# Designing a nanobody against a DUF2249 protein

The target is a DUF2249 domain-containing protein from Betaproteobacteria.

Target sequence: MADTPVPRIIDARELAPPEPMELTLEALDTLPRGEELQLWLLREPFPLYNILKNNGFAHRVEYCDDGRFIVHIRHAGA

Starting nanobody, numbered sequentially along the chain: ELQLVESGGGLVQAGGSLTVSCAASGRILSTYGSAWSRQAPGKERELVAGITRSGRTYYADTVKGRFTISRDNAKNTLYLQMNSLKPEDTAMYYCAASKDELYIEDEEDAYWGQGTQVTVSG

Predicted starting complex, target first:
């Protein structure tokens, strides 16, 4: 498939601010409906959840044994 | 010493406009992401609008299209322009700044002002 790729995974565990927030917002601007973005972090980003909800996205959090918090993000109603 | 001081609050009629300002010390706004949050009596504090260190803005759905966040790095001042105000916008408005923007509402990761009261009658 020759579609323009959207990042499916943002590994932000070793990124310095402002990159984690900026990359996430940038990826969400172009995320197709029905597709999922993963954001990988070492700490749960509670403030992001209201931002996502208020901008039409749904999320769930996966708590990994290796210490990752993976926020799975998609358009709400997708 | 890092400080954030809000000003510009007051009483305004529904449908009116108001600008609140946040003066920062120590060049916080050129180094940190910034946001406005608000808290009405009996409610939890909610994020209203934010601006990343590089200048990307975001808004709560309840204010999108009515409020505009902006930043003047030369004056080290954050602004919130509020138009089409509703009684529901009545709250204490706080500015916040954080080096780690994903966590800006967390008290351990952010600097907070003491707030400025906005009251919308109407």
């Amino acid at each position: 498939m020759a579609d323009t790729p959207v990042p499916r995974i943002i590994d932000a565990r070793e990124l310095a601010p402002p990159e984690p927030m900026e990359l996430t917002l940038e990826a969400l601007d172009t995320l197709p409906r029905g597709e999922e973005l993963q954001l990988w972090l070492l700490r749960e980003p509670f403030p992001l959840y209201n931002i996502l909800k208020n901008n039409g996205f749904a999320h769930r959090v996966e708590y990994c044994d290796d210490g990752r918090f993976i926020v799975h993000i998609r358009h709400a109603g997708a | 010493e890092l400080q954030l001081v809000e000003s510009g609050g007051g009483l305004v009629q529904a449908g009116g406009s108001l600008t609140v300002s946040c003066a920062a010390s120590g060049r916080i706004l050129s180094t940190y992401g910034s946001a406005w949050s608000r808290q009405a009596p009996g409610k939890e504090r909610e994020l209203v609008a934010g601006i990343t260190r590089s200048g990307r803005t975001y808004y709560a759905d309840t204010v999108k299209g009515r409020f505009t966040i902006s930043r003047d790095n030369a004056k080290n001042t954050l602004y919130l322009q509020m138009n089409s105000l509703k009684p529901e916008d009545t709250a204490m408005y706080y500015c916040a700044a954080s080096k780690d923007e994903l966590y800006i509402e967390d008290e351990e990761d952010a600097y907070w002002g003491q707030g400025t009261q906005v009251t919308v009658s109407g």

All structures here are models, and every effect on binding is a computed estimate that no experiment has checked.

## 1. Arg53Ala

Arg53, in the binder's CDR2 loop, only grazes the target's Pro17, Pro18 and Glu22, so what happens when it shrinks to alanine? The design scores about level with the parent, meaning the best design so far, and arginine stays. Alanine still brushes Pro18 and Glu22, and the long side chain seems to add little.

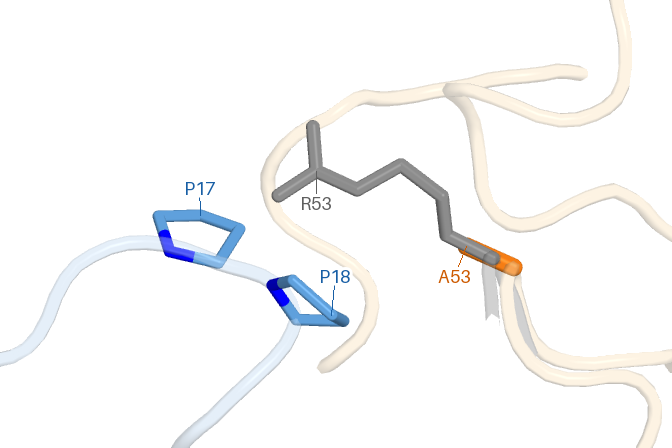
Arg53Ala near target Pro17 and Pro18, with the old side chain gray, the new one orange and target residues blue. In every panel, a dashed line is a polar contact in that particular model; the text goes by what most predictions agree on, which may be fewer bonds.

## 2. Leu102Tyr

How does tyrosine fare in place of Leu102, a CDR3 residue nestled among target Pro20, Met21, Leu41 and Leu48? The substitution is computed to be unfavorable, and the model gives no reliable pose. These neighbors are all nonpolar, so burying a hydroxyl group among them is probably costly.

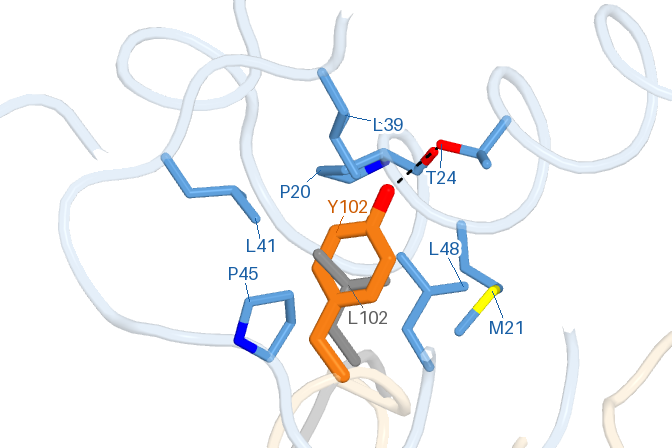
Leu102Tyr among target residues including Pro20, Met21, Leu41 and Leu48.

## 3. Leu102Phe

What if phenylalanine takes Leu102's place in that same hydrophobic patch? This design roughly ties with the parent, which keeps leucine. The ring holds leucine's contacts and reaches target Leu39 and Pro45, while binder Leu47 and Thr52 pick up target Pro47 and Leu25, respectively. The patch appears to accept a nonpolar ring here, though the extra contacts bring no predicted gain.

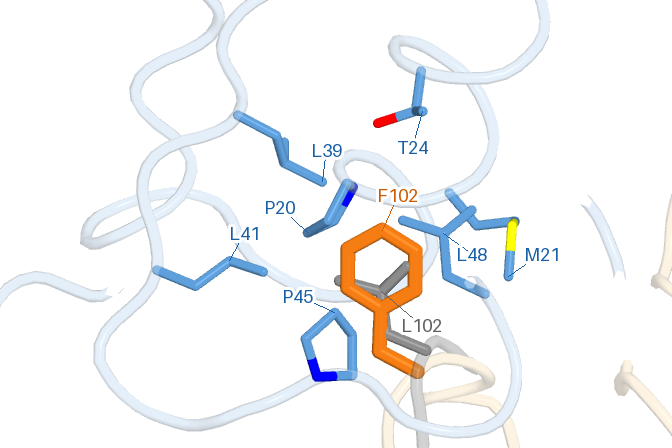
Leu102Phe with target Met21, Leu39, Leu41, Pro45 and their neighbors.

## 4. Asp109Glu

Asp109 in CDR3 forms a salt bridge with Arg43 on a target loop, so does lengthening it to glutamate matter? The computed effect is neutral, and aspartate remains. Glutamate makes the same bridge, probably because the flexible side chains can absorb an extra methylene group.

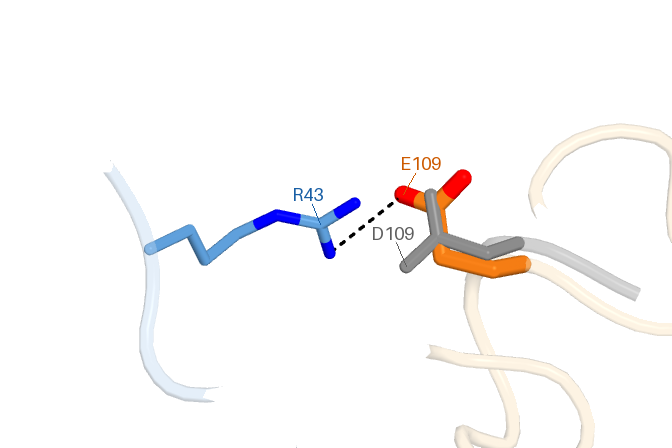
Asp109Glu beside target Arg43.

## 5. Glu101Pro

What does proline do in place of CDR3's Glu101, which lies against target Pro18 and Met21? The design scores below the parent, and its placement is too uncertain to assign contacts. Proline restricts the backbone and removes an amide hydrogen, either of which could distort the loop next to binder Leu102.

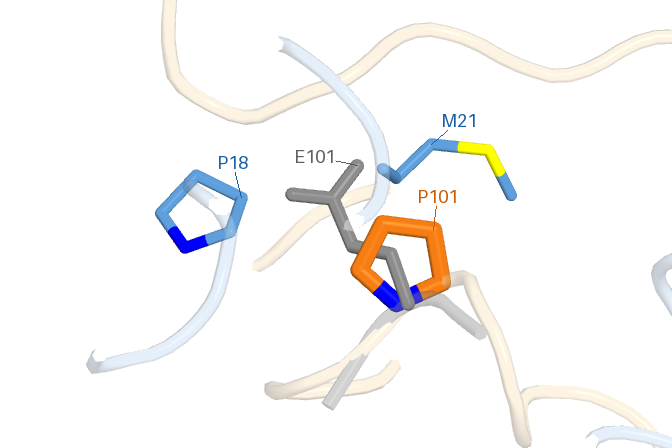
Glu101Pro near target Pro18 and Met21.

## 6. Leu102Val

How does the smaller valine compare with Leu102 against target Pro20, Met21, Leu41 and Leu48? It scores far below the parent, with no dependable model of the complex. Valine is hydrophobic too, but it is shorter and branches closer to the backbone, so it likely cannot reach far enough into the patch.

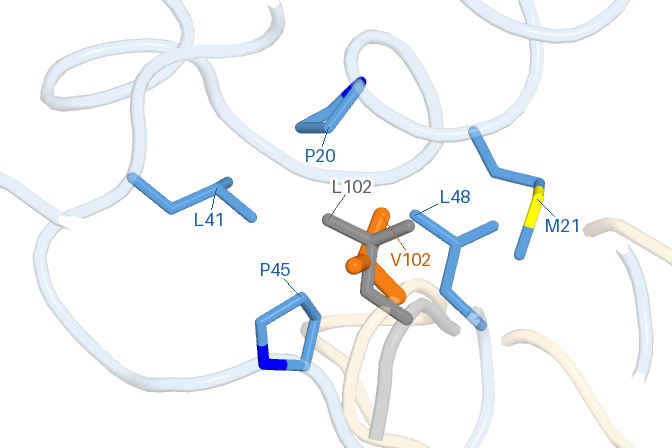
Leu102Val facing target Pro20, Met21, Leu41, Pro45 and Leu48.

## 7. Leu102Gln

And if Leu102 gives way to glutamine among those same target residues? The substitution is computed to be unfavorable and leaves the pose uncertain. Glutamine has enough length, but its amide would presumably give up water and find few hydrogen-bond partners in return.

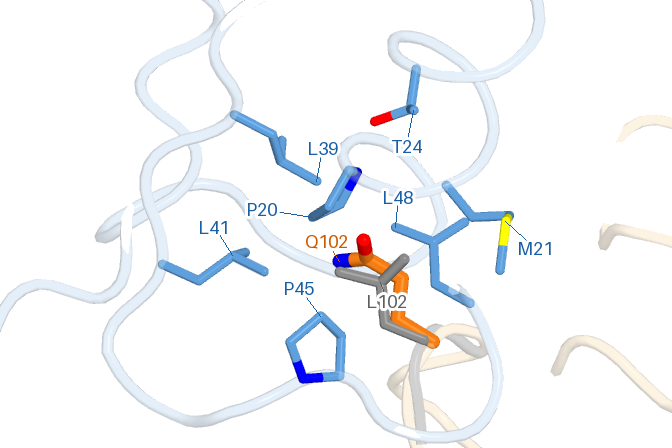
Leu102Gln with target Pro20, Met21, Leu41, Leu48 and nearby residues.

## 8. Arg56Ile

Arg56 in CDR2 rests on target Leu25 and forms a salt bridge with target Asp29, so what follows when it becomes isoleucine? The design scores above the parent and replaces it. The bridge is gone, but Ile56 stays on Leu25, and the binder's framework residue Leu47 gains contact with target Pro47. A compact hydrophobic group probably suits the helical surface at Leu25, and a salt bridge exposed to water is often worth little.

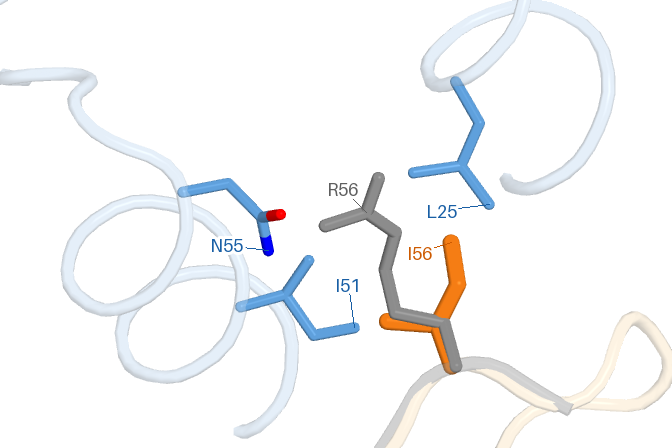
Arg56Ile near target Leu25, Ile51 and Asn55, with the old binder overlaid on the new pose.

## 9. Glu101Asp

With Ile56 in place, Glu101 leans on target Met21; what is the effect of shortening it to aspartate? The change is computed to be strongly unfavorable, and no trustworthy pose emerges. Since the charge is unchanged, the likely causes are lost reach toward Met21 or aspartate's different backbone preferences.

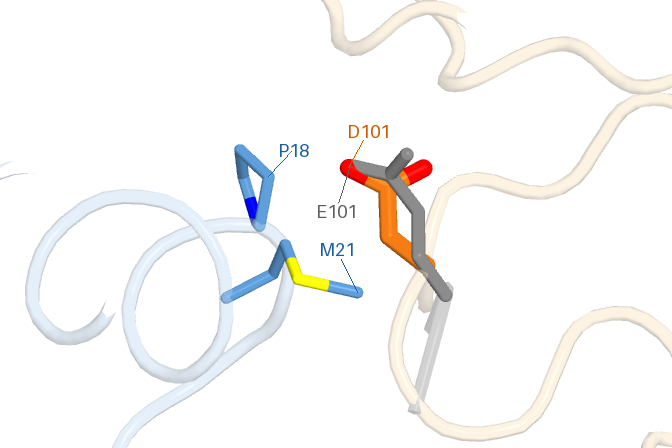
Glu101Asp beside target Pro18 and Met21.

## 10. Arg53Tyr

Binder Arg53 now touches target Pro18 and forms a salt bridge with target Glu22, so how does tyrosine do there? It scores below the parent. The ring lies against both residues but cannot pair charges with Glu22. Because alanine is tolerated in design 1, the ring's rigid bulk may matter more than the missing charge.

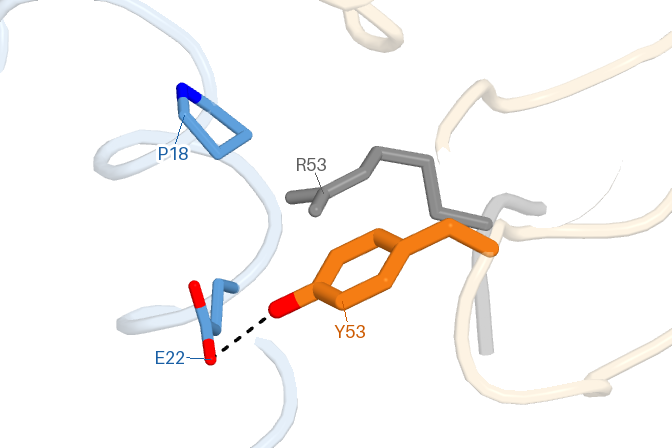
Arg53Tyr next to target Pro18 and Glu22.

## 11. Thr52Leu

What comes of putting leucine at Thr52, a CDR2 residue that only skims target Ile51? The substitution is computed to be favorable and joins Ile56 in the parent. Leu52 meets Met21, Leu25 and Ile51 on the target's helices, although binder Leu102 loses touch with target Pro20. The longer nonpolar side chain seems to fill a hydrophobic space that threonine leaves open.

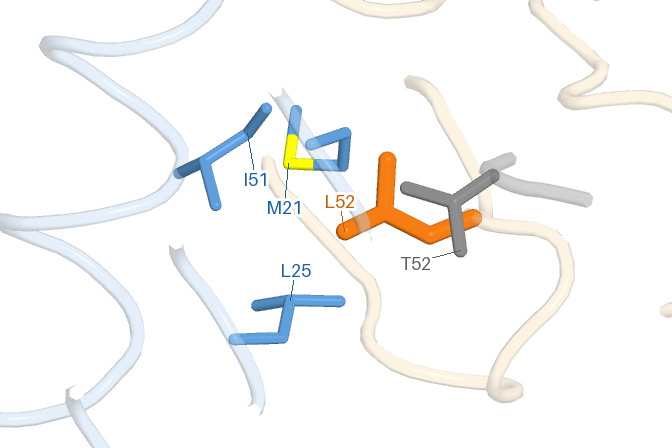
Thr52Leu among target Met21, Leu25 and Ile51.

## 12. Arg53Tyr

With Leu52 next door, how does tyrosine compare with Arg53, which still contacts target Pro18 and pairs with Glu22? The design scores far below the parent. Tyr53 touches Pro18 and hydrogen-bonds to Glu22, but binder Ile56 comes off target Leu25, and binder Tyr58 trades target Asn54 for Pro47. Making room for the ring may shift CDR2 at a cost the hydrogen bond cannot repay.

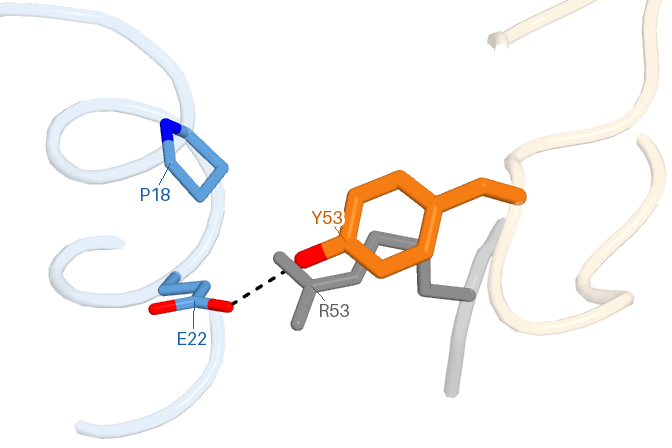
Arg53Tyr in the Leu52 parent, with target Pro18 and Glu22.

## 13. Glu101Leu

Glu101 sits against the target's nonpolar Met21, so what does leucine do in its place? It is computed to be highly unfavorable, and the binder cannot be placed with confidence. Hydrophobicity alone apparently does not serve here. Glutamate's unbranched length and charged tip may together support the loop, though the contacts do not establish this.

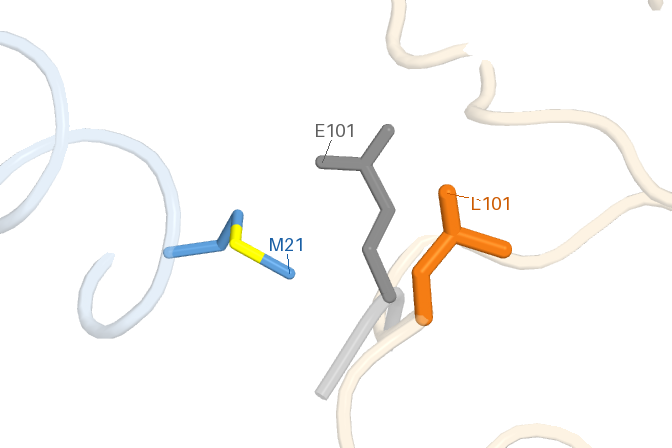
Glu101Leu beside target Met21.

## 14. Leu52Lys

What happens when lysine replaces Leu52 between target Met21, Leu25 and Ile51? The design scores far below the parent and has no reliable pose. Lysine offers a long hydrocarbon stem, but its charged end probably lands among nonpolar groups that cannot compensate for the loss of water.

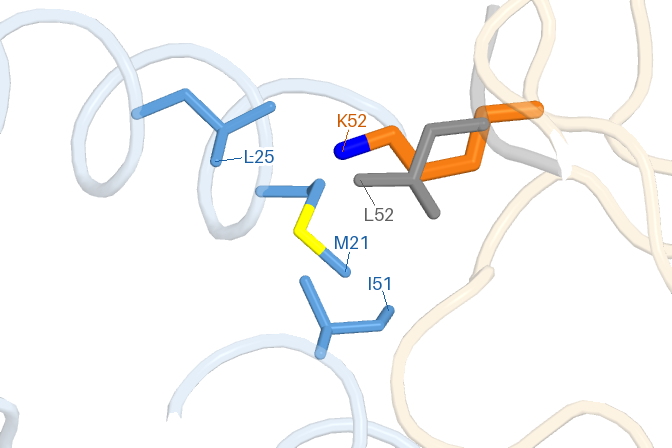
Leu52Lys facing target Met21, Leu25 and Ile51.

## 15. Tyr103Gly

Tyr103 in CDR3 lies on target Arg43 and Pro45 and hydrogen-bonds to the Arg43 backbone, so how does glycine compare? The substitution is computed to be very unfavorable. Gly103 merely grazes target Glu44 and Pro47. Binder Leu47 leaves Pro47, and binder Asp100 loses its bridge to Arg43. Meanwhile, binder Lys99 meets target Pro18, and binder Leu102 and Ile104 meet target Pro20. Losing the ring and freeing the backbone likely lets CDR3 slip out of position.

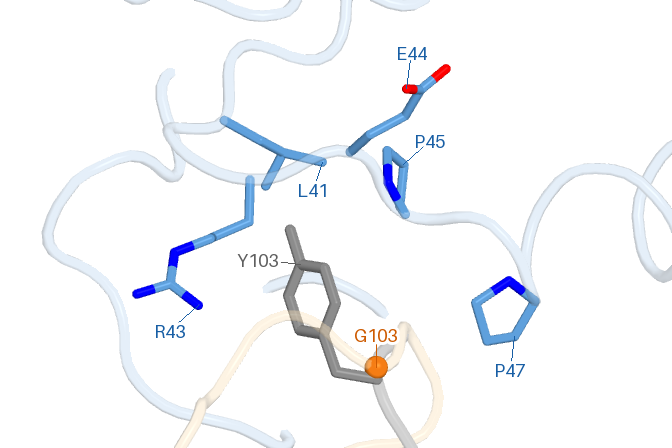
Tyr103Gly near target Leu41, Arg43, Glu44, Pro45 and Pro47.

## 16. Leu102Phe

In the current parent Leu102 touches target Met21, Leu41, Pro45 and Leu48; how does phenylalanine fare in this setting? It scores below the parent, despite keeping those contacts and adding target Pro20 and Leu39. The contacts do not explain the difference from design 3. Perhaps, with Leu52 also against Met21, the interface has less freedom to adjust to a ring.

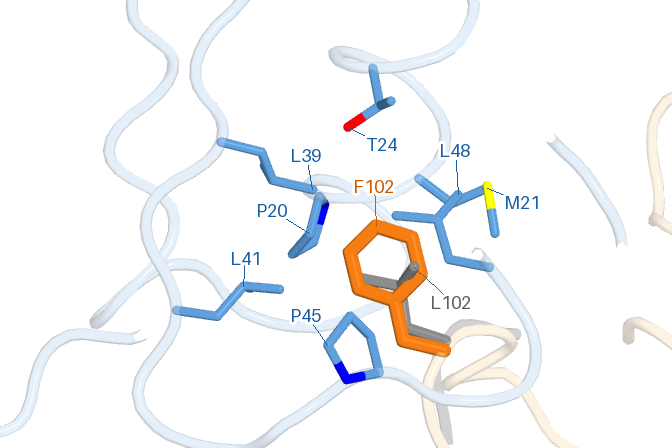
Leu102Phe among target residues including Pro20, Met21, Leu39 and Leu48.

## 17. Arg53Ala

Now that Arg53 rests on target Pro18 and bridges to Glu22, what does trimming it to alanine do? The design scores about the same as the parent, which retains arginine. Ala53 makes no lasting contact with the target, suggesting that the salt bridge contributes little overall.

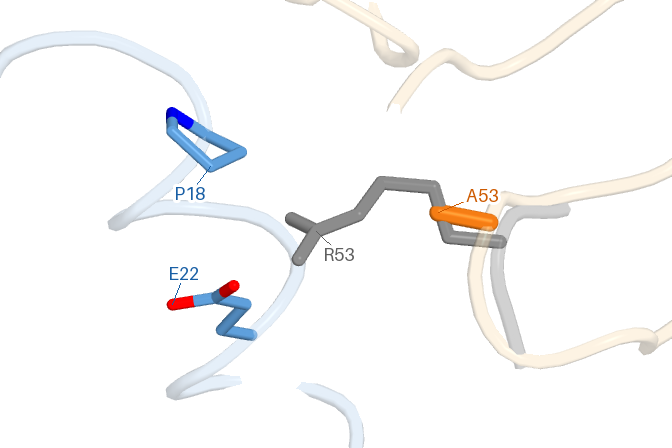
Arg53Ala with target Pro18 and Glu22.

## 18. Ser98Leu

Ser98 in CDR3 has no consistent contact with the target, so what does leucine change? The substitution is computed to be favorable and is carried forward. Leu98 also stays clear of the target. Elsewhere, binder Glu105 gains target Phe46, and binder Tyr58 moves from target Asn54 to Pro47. Target Arg43 loses its salt bridge with binder Asp100 and its backbone hydrogen bond with binder Tyr103. Leucine may reshape or steady CDR3 from within, but these mixed changes leave the reason open.

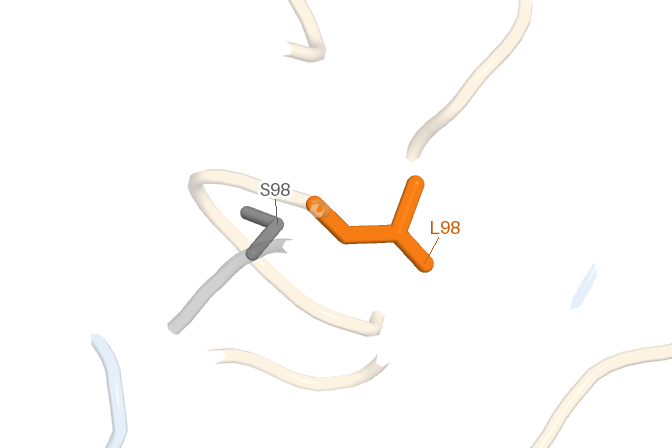
Ser98Leu, with no target residue close enough to show.

## 19. Ser54Arg

What if Ser54, a CDR2 residue just brushing target Leu25, becomes arginine? The design scores on a par with the parent, so serine stays. Arg54 forms a salt bridge with target Glu26, but the attraction may only offset the cost of shedding water and ordering a flexible side chain.

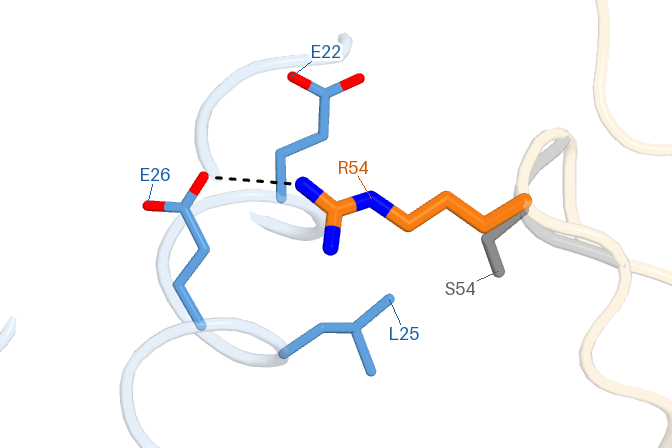
Ser54Arg near target Glu22, Leu25 and Glu26.

## What the predictions favor

The best design overall is design 18, which carries Thr52Leu, Arg56Ile and Ser98Leu and scores far above the starting nanobody.

Final sequence: ELQLVESGGGLVQAGGSLTVSCAASGRILSTYGSAWSRQAPGKERELVAGILRSGITYYADTVKGRFTISRDNAKNTLYLQMNSLKPEDTAMYYCAALKDELYIEDEEDAYWGQGTQVTVSG

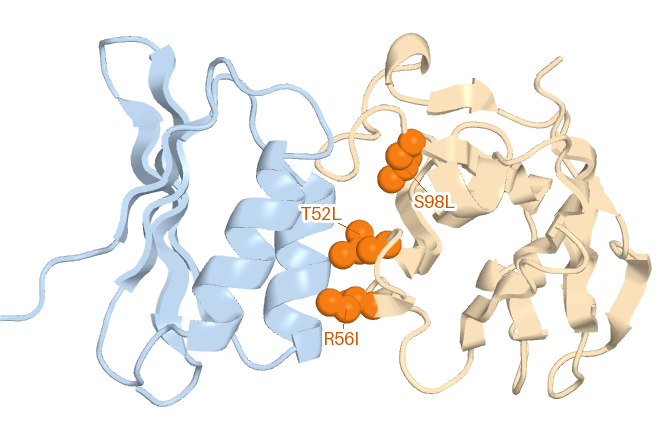
The final complex, with the target pale blue, the binder pale orange and the side chains of Leu52, Ile56 and Leu98 as orange spheres.

The predictions favor nonpolar side chains sized to the target's hydrophobic face. In CDR2, that means leucine at 52 against target Met21 and Ile51, and isoleucine at 56 against target Leu25. In CDR3, it means leucine at 102 among target Met21, Leu41, Pro45 and Leu48. Flanking it, glutamate is preferred at 101 against Met21, and tyrosine at 103 along the target loop from Arg43 to Pro45. Leucine at 98 appears to help indirectly.

Around this core, binder Asp106 and Asp109 pair with target Arg43, and binder Asp61 with target Lys53. Position 109 accepts either acid, while salt bridges from binder positions 53, 54 and 56 bring no evident predicted advantage.

The models argue against lysine at 52, tyrosine at 53 and glycine at 103, and against proline, aspartate or leucine at 101. At 102 they disfavor shorter or polar side chains, and phenylalanine at best matches leucine. For this target, predicted binding seems to depend more on how well a side chain fits than on how many residues it touches.